Biochemist: The target is the YtzH-like protein from Halobacillus: MIMMNEKEKETYDDLMKSFKNAVSIEESRYYFGEIQMYLDNLQSTDELPITKPQLEEYQQLRKDLVDSTSKKEVRYYEDQIHEWLNKIHRLS

The starting binder is a nanobody, numbered sequentially along its chain: QLQLVESGGGLVQAGGSMRLSCAASGSISNYYMGWHRQAPGKQRELVAAIDGDDTSYDDSVKGRFTISRDNTKNTVYLQMNSLKVEDTAVYYCARIGLFTLTPYYWGQGTQVTVSS

Here is the predicted structure of the unmutated complex.
């Protein structure tokens, strides 16, 4: 579970919208990078916010995105990552 | 926010031993932690990493350096034995970002100087 106050949630939601609505691979990767950095910055001295299996699932999707060679593959894994990110947010 | 503070560096003669400490302001038990070093004019390089009980080492230090941690003290250690002049560097402790998978939180570093 990832803890966010109201302002942090607004920022996160704006980044997620930008990621979903990106019109190019470059723009999509930019916002995905911003989301990753934002989530790492929110991670403080607290307990791990997600389970080990959830983390492993994320890391595999991230690898699959990096290894993608076509626009169709890139879009597919971006959609899967976006869905994963929504899932961990909702569970909180 | 997480703070990492390295200590234990200094001047040591070749063949000697030194133990570095990295005190964290919060829990490290569920995170990948690492020691890196940067020699003058060189890129920062990973020296040793620990994930739970699993450890890994750069070939140049294997058998001489040991990474460990004490989760109750939120502290990571690097025991360095059989030191060589080539080990001279600033040593940094780092926690790997969960989502970026890169070193995200760094300490300020501690200087280790090995004299012949």

How does it sit?

Structural biologist: All the structures and binding outcomes here are computed, and none rests on a measurement. The binder's CDR3 loop lies against the target's helices, with Leu98, Phe99 and Thr100 hydrogen-bonding through their backbones to target Asp40. Binder Leu101 rests against target Gln59 and Arg62, and binder Tyr104 against target Asp40 and Asn41. CDR1 meets the target loop carrying Thr45, Asp46 and Leu48.

Biochemist: True or false: the binder swap p.Tyr31Leu changes binding very little.

Structural biologist: False; predicted binding improves. This CDR1 tyrosine touches target Leu48 and bonds to the Asp46 backbone, whereas leucine finds no stable partner. The pose shifts, however, and binder Arg95 and Tyr104 gain hydrogen bonds to target Asp40, while Tyr104 leaves target Asn41. The benefit may come from that repositioning. This mutant becomes the best design so far.

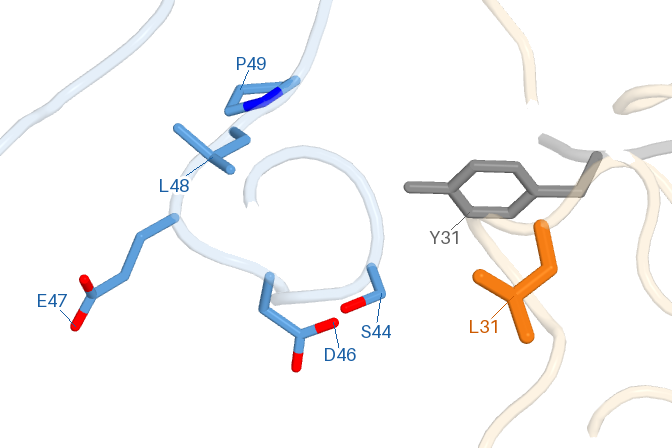
The p.Tyr31Leu swap near target Asp46 and Leu48, with the old side chain gray, the new one orange and target residues blue. In every panel, a dashed line is a polar contact in that particular model; the text counts only contacts that most of the models share.

Biochemist: Building on that, tell me what p.Tyr104Thr does to affinity.

Structural biologist: It lowers predicted affinity. Tyrosine lies against target Asp40 and hydrogen-bonds to it, while threonine only grazes it, probably for lack of reach.

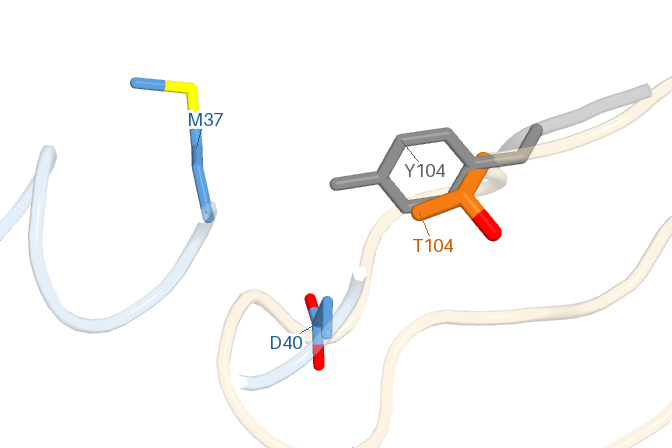
The p.Tyr104Thr swap beside target Met37 and Asp40.

Biochemist: Would the nanobody bind better or worse after p.Asp51Ile?

Structural biologist: Neither; it is expected to be similar. In CDR2, aspartate hardly reaches target Leu55, while isoleucine settles against target Leu48. Binder Asn30 gains loop contacts too, but binder Arg95 loses its bond to target Asp40, so the changes may cancel. Aspartate stays.

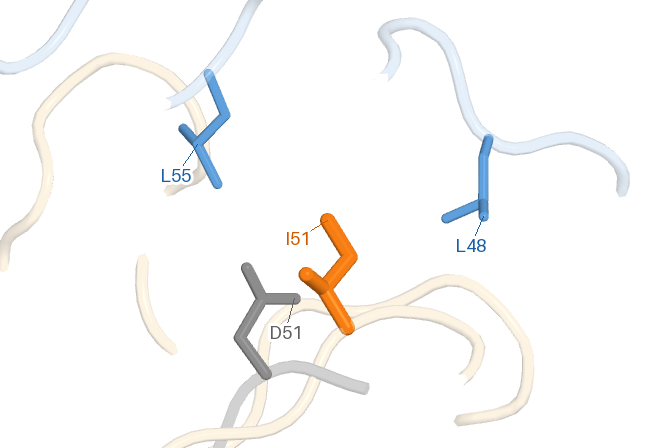
The p.Asp51Ile swap with target Leu48 and Leu55.

Biochemist: Does the p.Phe99Gly mutant bind less or more avidly than the best design so far?

Structural biologist: Far less avidly, by prediction. This CDR3 phenylalanine nestles among target Gln36, Leu39, Ile50, Tyr58 and Trp84. With glycine, the binder cannot be placed reliably, presumably because that largely hydrophobic pocket is left empty and the loop is floppier.

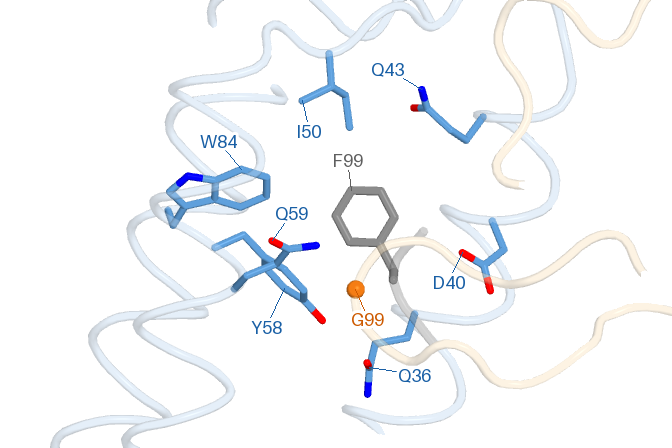
The p.Phe99Gly swap, overlaid on the earlier pose, among target Gln36, Ile50, Tyr58 and Trp84.

Biochemist: What verdict would you give p.Asp51Val?

Structural biologist: Neutral; computed binding is flat. Like isoleucine, valine reaches target Leu48, and binder Arg95 again loses its hydrogen bond. A small hydrophobic group here seems insufficient for a net gain, and it is not kept.

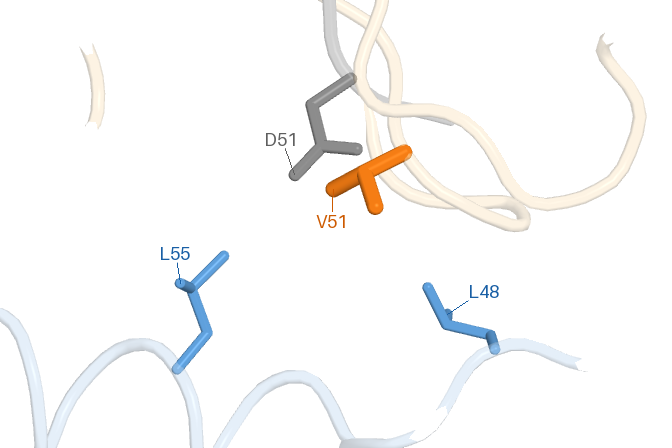
The p.Asp51Val swap with target Leu48 and Leu55.

Biochemist: True or false: p.Thr100Val makes little difference.

Structural biologist: False; modelled binding deteriorates sharply. Threonine fits against target Gln36, Met37 and Asp40, bonding to Asp40 through both backbone and side chain. Valine is nearly the same shape yet yields no dependable pose, which points to the missing hydroxyl.

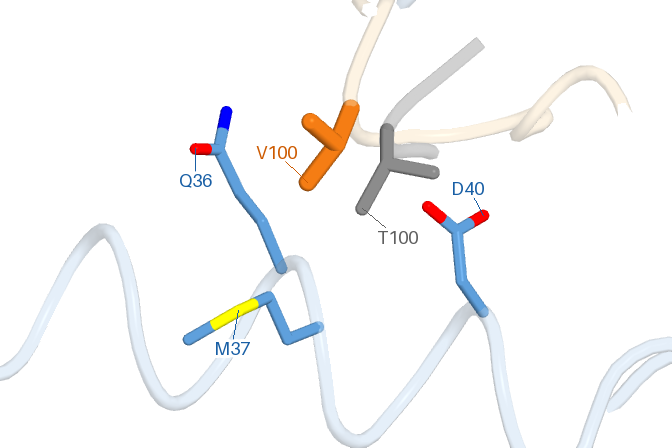
The p.Thr100Val swap beside target Gln36, Met37 and Asp40.

Biochemist: Tell me how p.Thr100Ser affects affinity.

Structural biologist: It leaves predicted affinity about the same. Serine gives up the packing against target Met37 but keeps both bonds to Asp40 and adds a backbone bond to target Arg62. The hydroxyl therefore appears to matter more than the methyl group. Threonine stays.

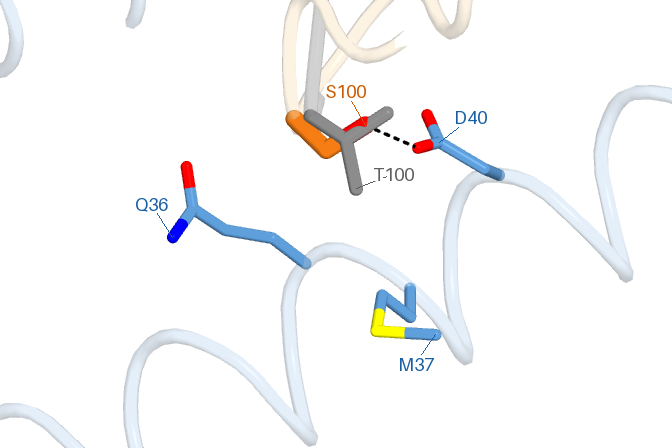
The p.Thr100Ser swap beside target Gln36, Met37 and Asp40.

Biochemist: Would binding be better or worse after p.Asn30Ser/p.Leu98His/p.Thr100Asn?

Structural biologist: Much worse in the prediction, with no trustworthy pose. Binder Asn30 only brushes target Asp46, but binder Leu98 leans on target Gln43 and Leu55. Histidine makes that contact more polar, and asparagine removes the hydroxyl at position 100. Either could hurt, and their effects cannot be separated.

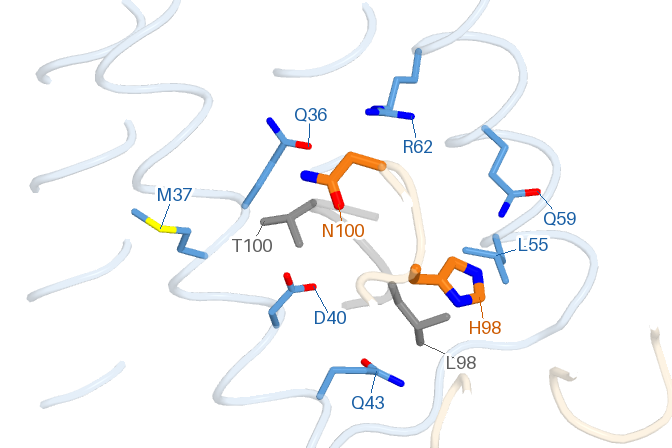
The p.Leu98His/p.Thr100Asn swaps, overlaid on the earlier pose, near target Asp40, Gln43 and Leu55.

Biochemist: Does p.Asp51Lys/p.Arg95Gly/p.Thr100Asp bind less or more avidly?

Structural biologist: Far less avidly, as modelled, and its placement is uncertain. Glycine removes the arginine side chain that bonds to the backbone of target Asp40, and aspartate at 100 would face that same residue's negative charge. Repulsion is plausible, though the lysine may contribute as well.

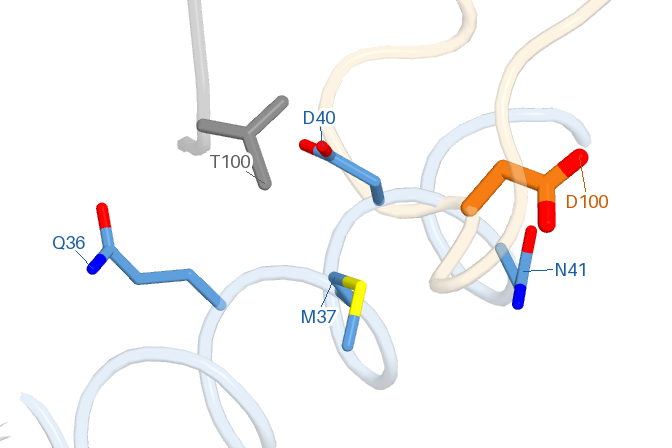
The p.Thr100Asp swap, overlaid on the earlier pose, near target Gln36, Met37 and Asp40.

Biochemist: What is your verdict on p.Asp51Tyr/p.Leu101Tyr/p.Tyr104Met?

Structural biologist: Favourable; predicted binding rises greatly. Where aspartate made almost no contact, binder Tyr51 lies against target Leu48 and Leu55 and hydrogen-bonds to the Ile50 backbone. A ring tipped with a hydroxyl seems well suited to hydrophobic side chains beside an exposed backbone. Binder Tyr101 touches target Gln59 instead of Arg62, and binder Met104 rests on target Asp40 and Asn41 without tyrosine's hydrogen bond. Binder Asn30 also engages the target loop. No single swap can take the credit, and all three carry into the best design so far.

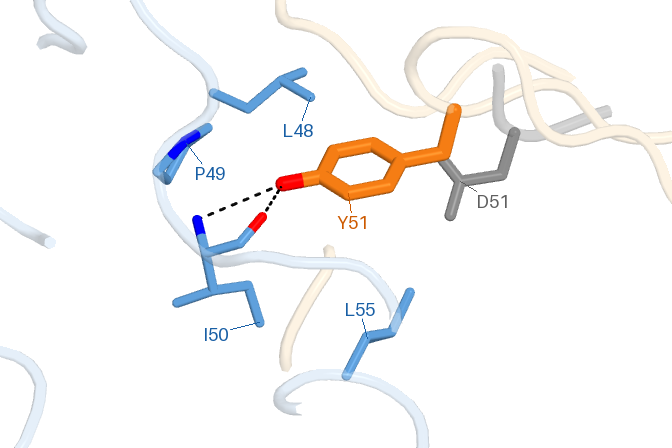
The p.Asp51Tyr swap among target Leu48, Pro49, Ile50 and Leu55.

Biochemist: True or false: adding p.Asp54Trp changes binding very little.

Structural biologist: True, according to the prediction. Both side chains at this CDR2 position lie against target Lys52. The large ring finds no further partner, and aspartate stays.

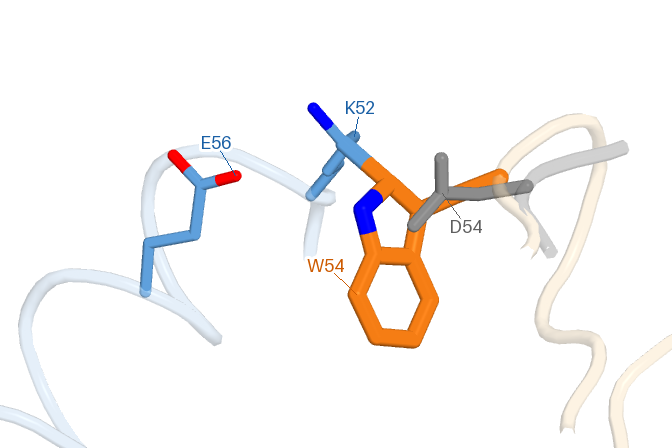
The p.Asp54Trp swap near target Lys52 and Glu56.

Biochemist: Tell me what p.Arg95Tyr/p.Gly97Asn/p.Tyr101Phe does to affinity.

Structural biologist: It lowers computed affinity steeply, leaving no credible pose. Beforehand, binder Arg95 bonds to the backbone of target Asp40, binder Gly97 skims that residue, and binder Tyr101 touches target Gln59. Losing the arginine's bond or crowding the glycine's space could distort CDR3, but neither is isolated here.

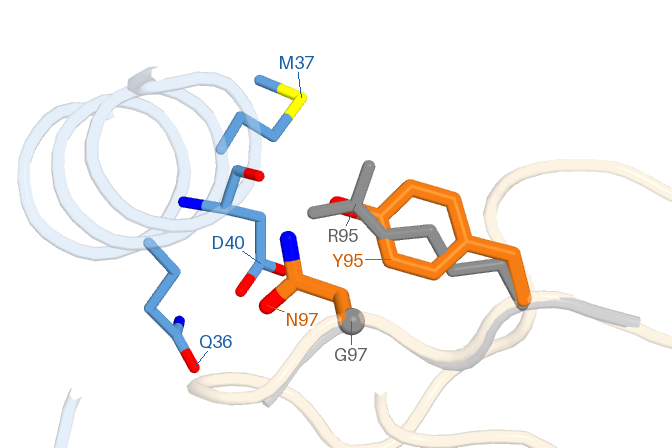
The p.Arg95Tyr/p.Gly97Asn swaps, overlaid on the earlier pose, near target Gln36, Met37 and Asp40.

Biochemist: Would it bind better or worse after p.Tyr101Leu?

Structural biologist: Better, by prediction. Tyrosine touches only target Gln59, while the restored leucine fits against Tyr58, Gln59 and Arg62, apparently suiting that helix face better. Binder Tyr32 also gains a hydrogen bond to target Gln59. This suggests that the earlier triple swap owes its gain to Tyr51, Met104 or both. This mutant is now the best design so far.

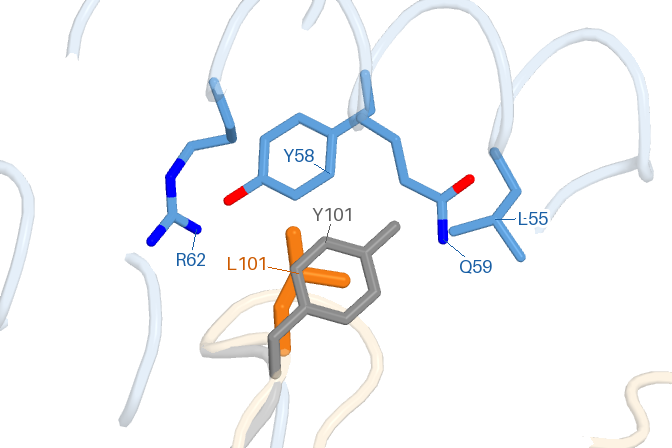
The p.Tyr101Leu swap beside target Tyr58, Gln59 and Arg62.

Biochemist: Is p.Gly97Ile/p.Thr100Ile/p.Leu101Met a less or more avid binder than that?

Structural biologist: It is predicted to be far less avid, with no reliable placement. The isoleucines add bulk beside target Asp40 and remove the hydroxyl that bonds to it, while methionine replaces a well-seated leucine. The result echoes valine at 100, although any of the three may contribute.

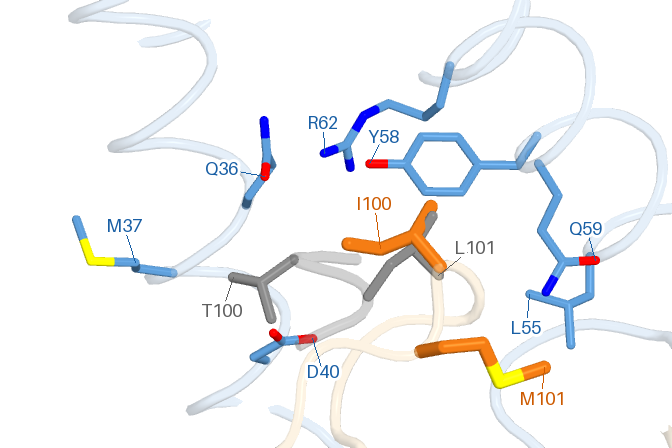
The p.Thr100Ile/p.Leu101Met swaps, overlaid on the earlier pose, near target Asp40, Tyr58, Gln59 and Arg62.

Biochemist: How would you judge p.Gly97Leu/p.Leu98Ile/p.Phe99Arg?

Structural biologist: Unfavourable; expected binding drops heavily, and no convincing pose emerges. Before the swaps, binder Leu98 covers target Pro49, Ile50 and Leu55, and binder Phe99 fills the pocket lined by target Leu39, Tyr58, Trp84 and Ile88. Burying arginine's charge there is probably costly, and the neighbouring swaps may also reshape the loop.

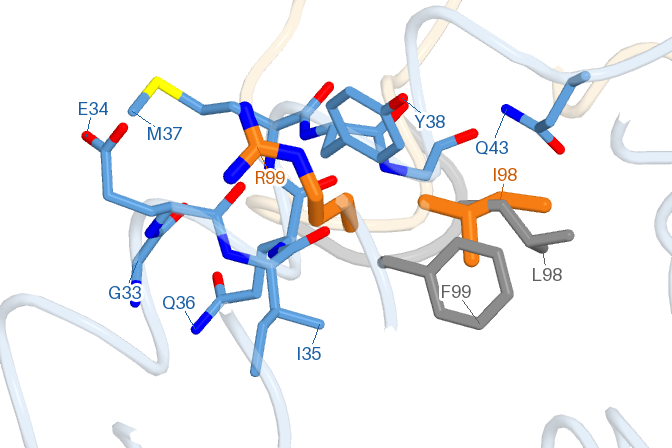
The p.Leu98Ile/p.Phe99Arg swaps, overlaid on the earlier pose, near target Gln36, Leu39 and Gln43.

Biochemist: True or false: p.Gly52Leu/p.Leu101Gly/p.Met104Thr leaves binding much as it is.

Structural biologist: False; predicted binding deteriorates. Binder Leu52 picks up target Pro49, but binder Gly101 and Thr104 scarcely reach target Arg62 and Asp40, respectively. Binder Tyr32 also loses its bond to target Gln59. The packing lost along the helices seems to outweigh what is gained at the loop.

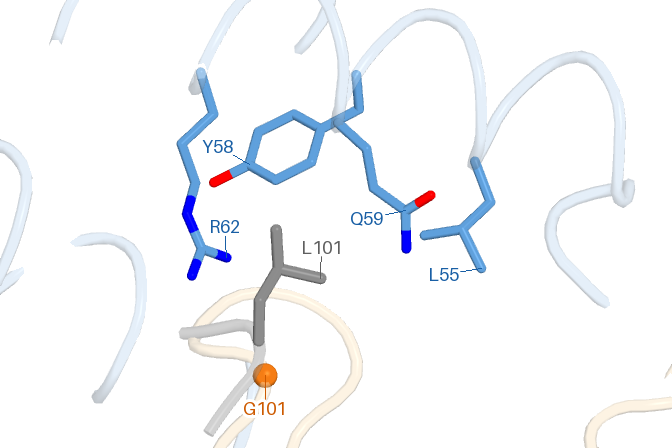
The p.Leu101Gly swap beside target Tyr58, Gln59 and Arg62.

Biochemist: Tell me what p.Thr100Phe does to affinity.

Structural biologist: It lowers modelled affinity greatly. Phenylalanine keeps the contact with target Met37 and the backbone bond to Asp40, but loses the side-chain bond and the close fit against Gln36 and Asp40. Binder Tyr32 lets go of target Gln59, and a few gains elsewhere do not compensate. Again, the site appears to need a small residue with a hydroxyl.

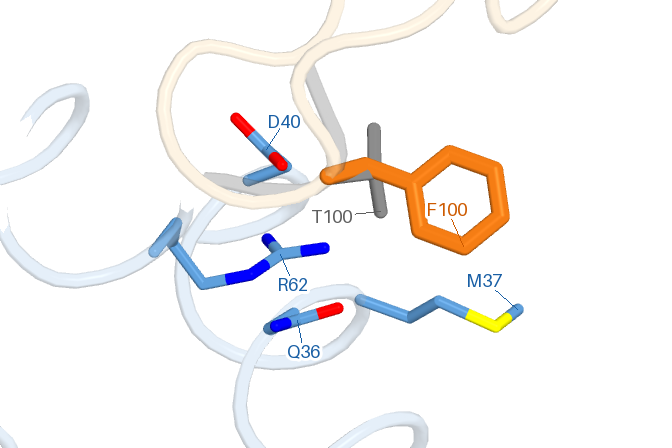
The p.Thr100Phe swap among target Gln36, Met37, Asp40 and Arg62.

Biochemist: Which design comes out best overall?

Structural biologist: The one carrying p.Tyr31Leu/p.Asp51Tyr/p.Tyr104Met, which is predicted to bind far better than the start and has a confidently modelled interface: QLQLVESGGGLVQAGGSMRLSCAASGSISNLYMGWHRQAPGKQRELVAAIYGDDTSYDDSVKGRFTISRDNTKNTVYLQMNSLKVEDTAVYYCARIGLFTLTPMYWGQGTQVTVSS

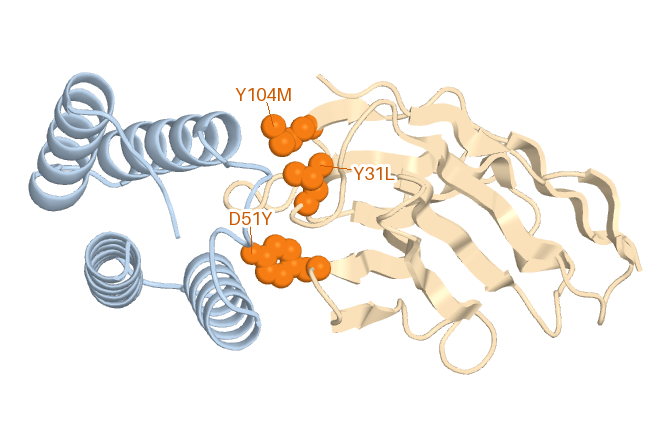
The whole final complex, with the target pale blue, the binder pale orange and the side chains that differ from the start as orange spheres.

Biochemist: So what does this target want from a binder?

Structural biologist: The predictions favour a CDR3 whose backbone hydrogen-bonds to target Asp40. On the binder, they favour leucine at 98 against the target's loop and Leu55, phenylalanine at 99 in the hydrophobic pocket, and threonine or serine at 100 to offer Asp40 a hydroxyl. Leucine suits 101 better than tyrosine, and 104 seems to need the reach of methionine or tyrosine. In CDR2, the best design has tyrosine at 51, combining hydrophobic packing with a bond to the target's backbone. In CDR1, leucine at 31 appears to help indirectly.

They argue against emptying the pocket at 99, putting a hydrophobic side chain at 100, or shortening 104 to threonine. Charges at 99 or 100, bulk at 97 and replacement of Arg95 also look risky, though those swaps appear only in combinations. Extra hydrophobic bulk alone, at 51 or 54, brings no predicted gain.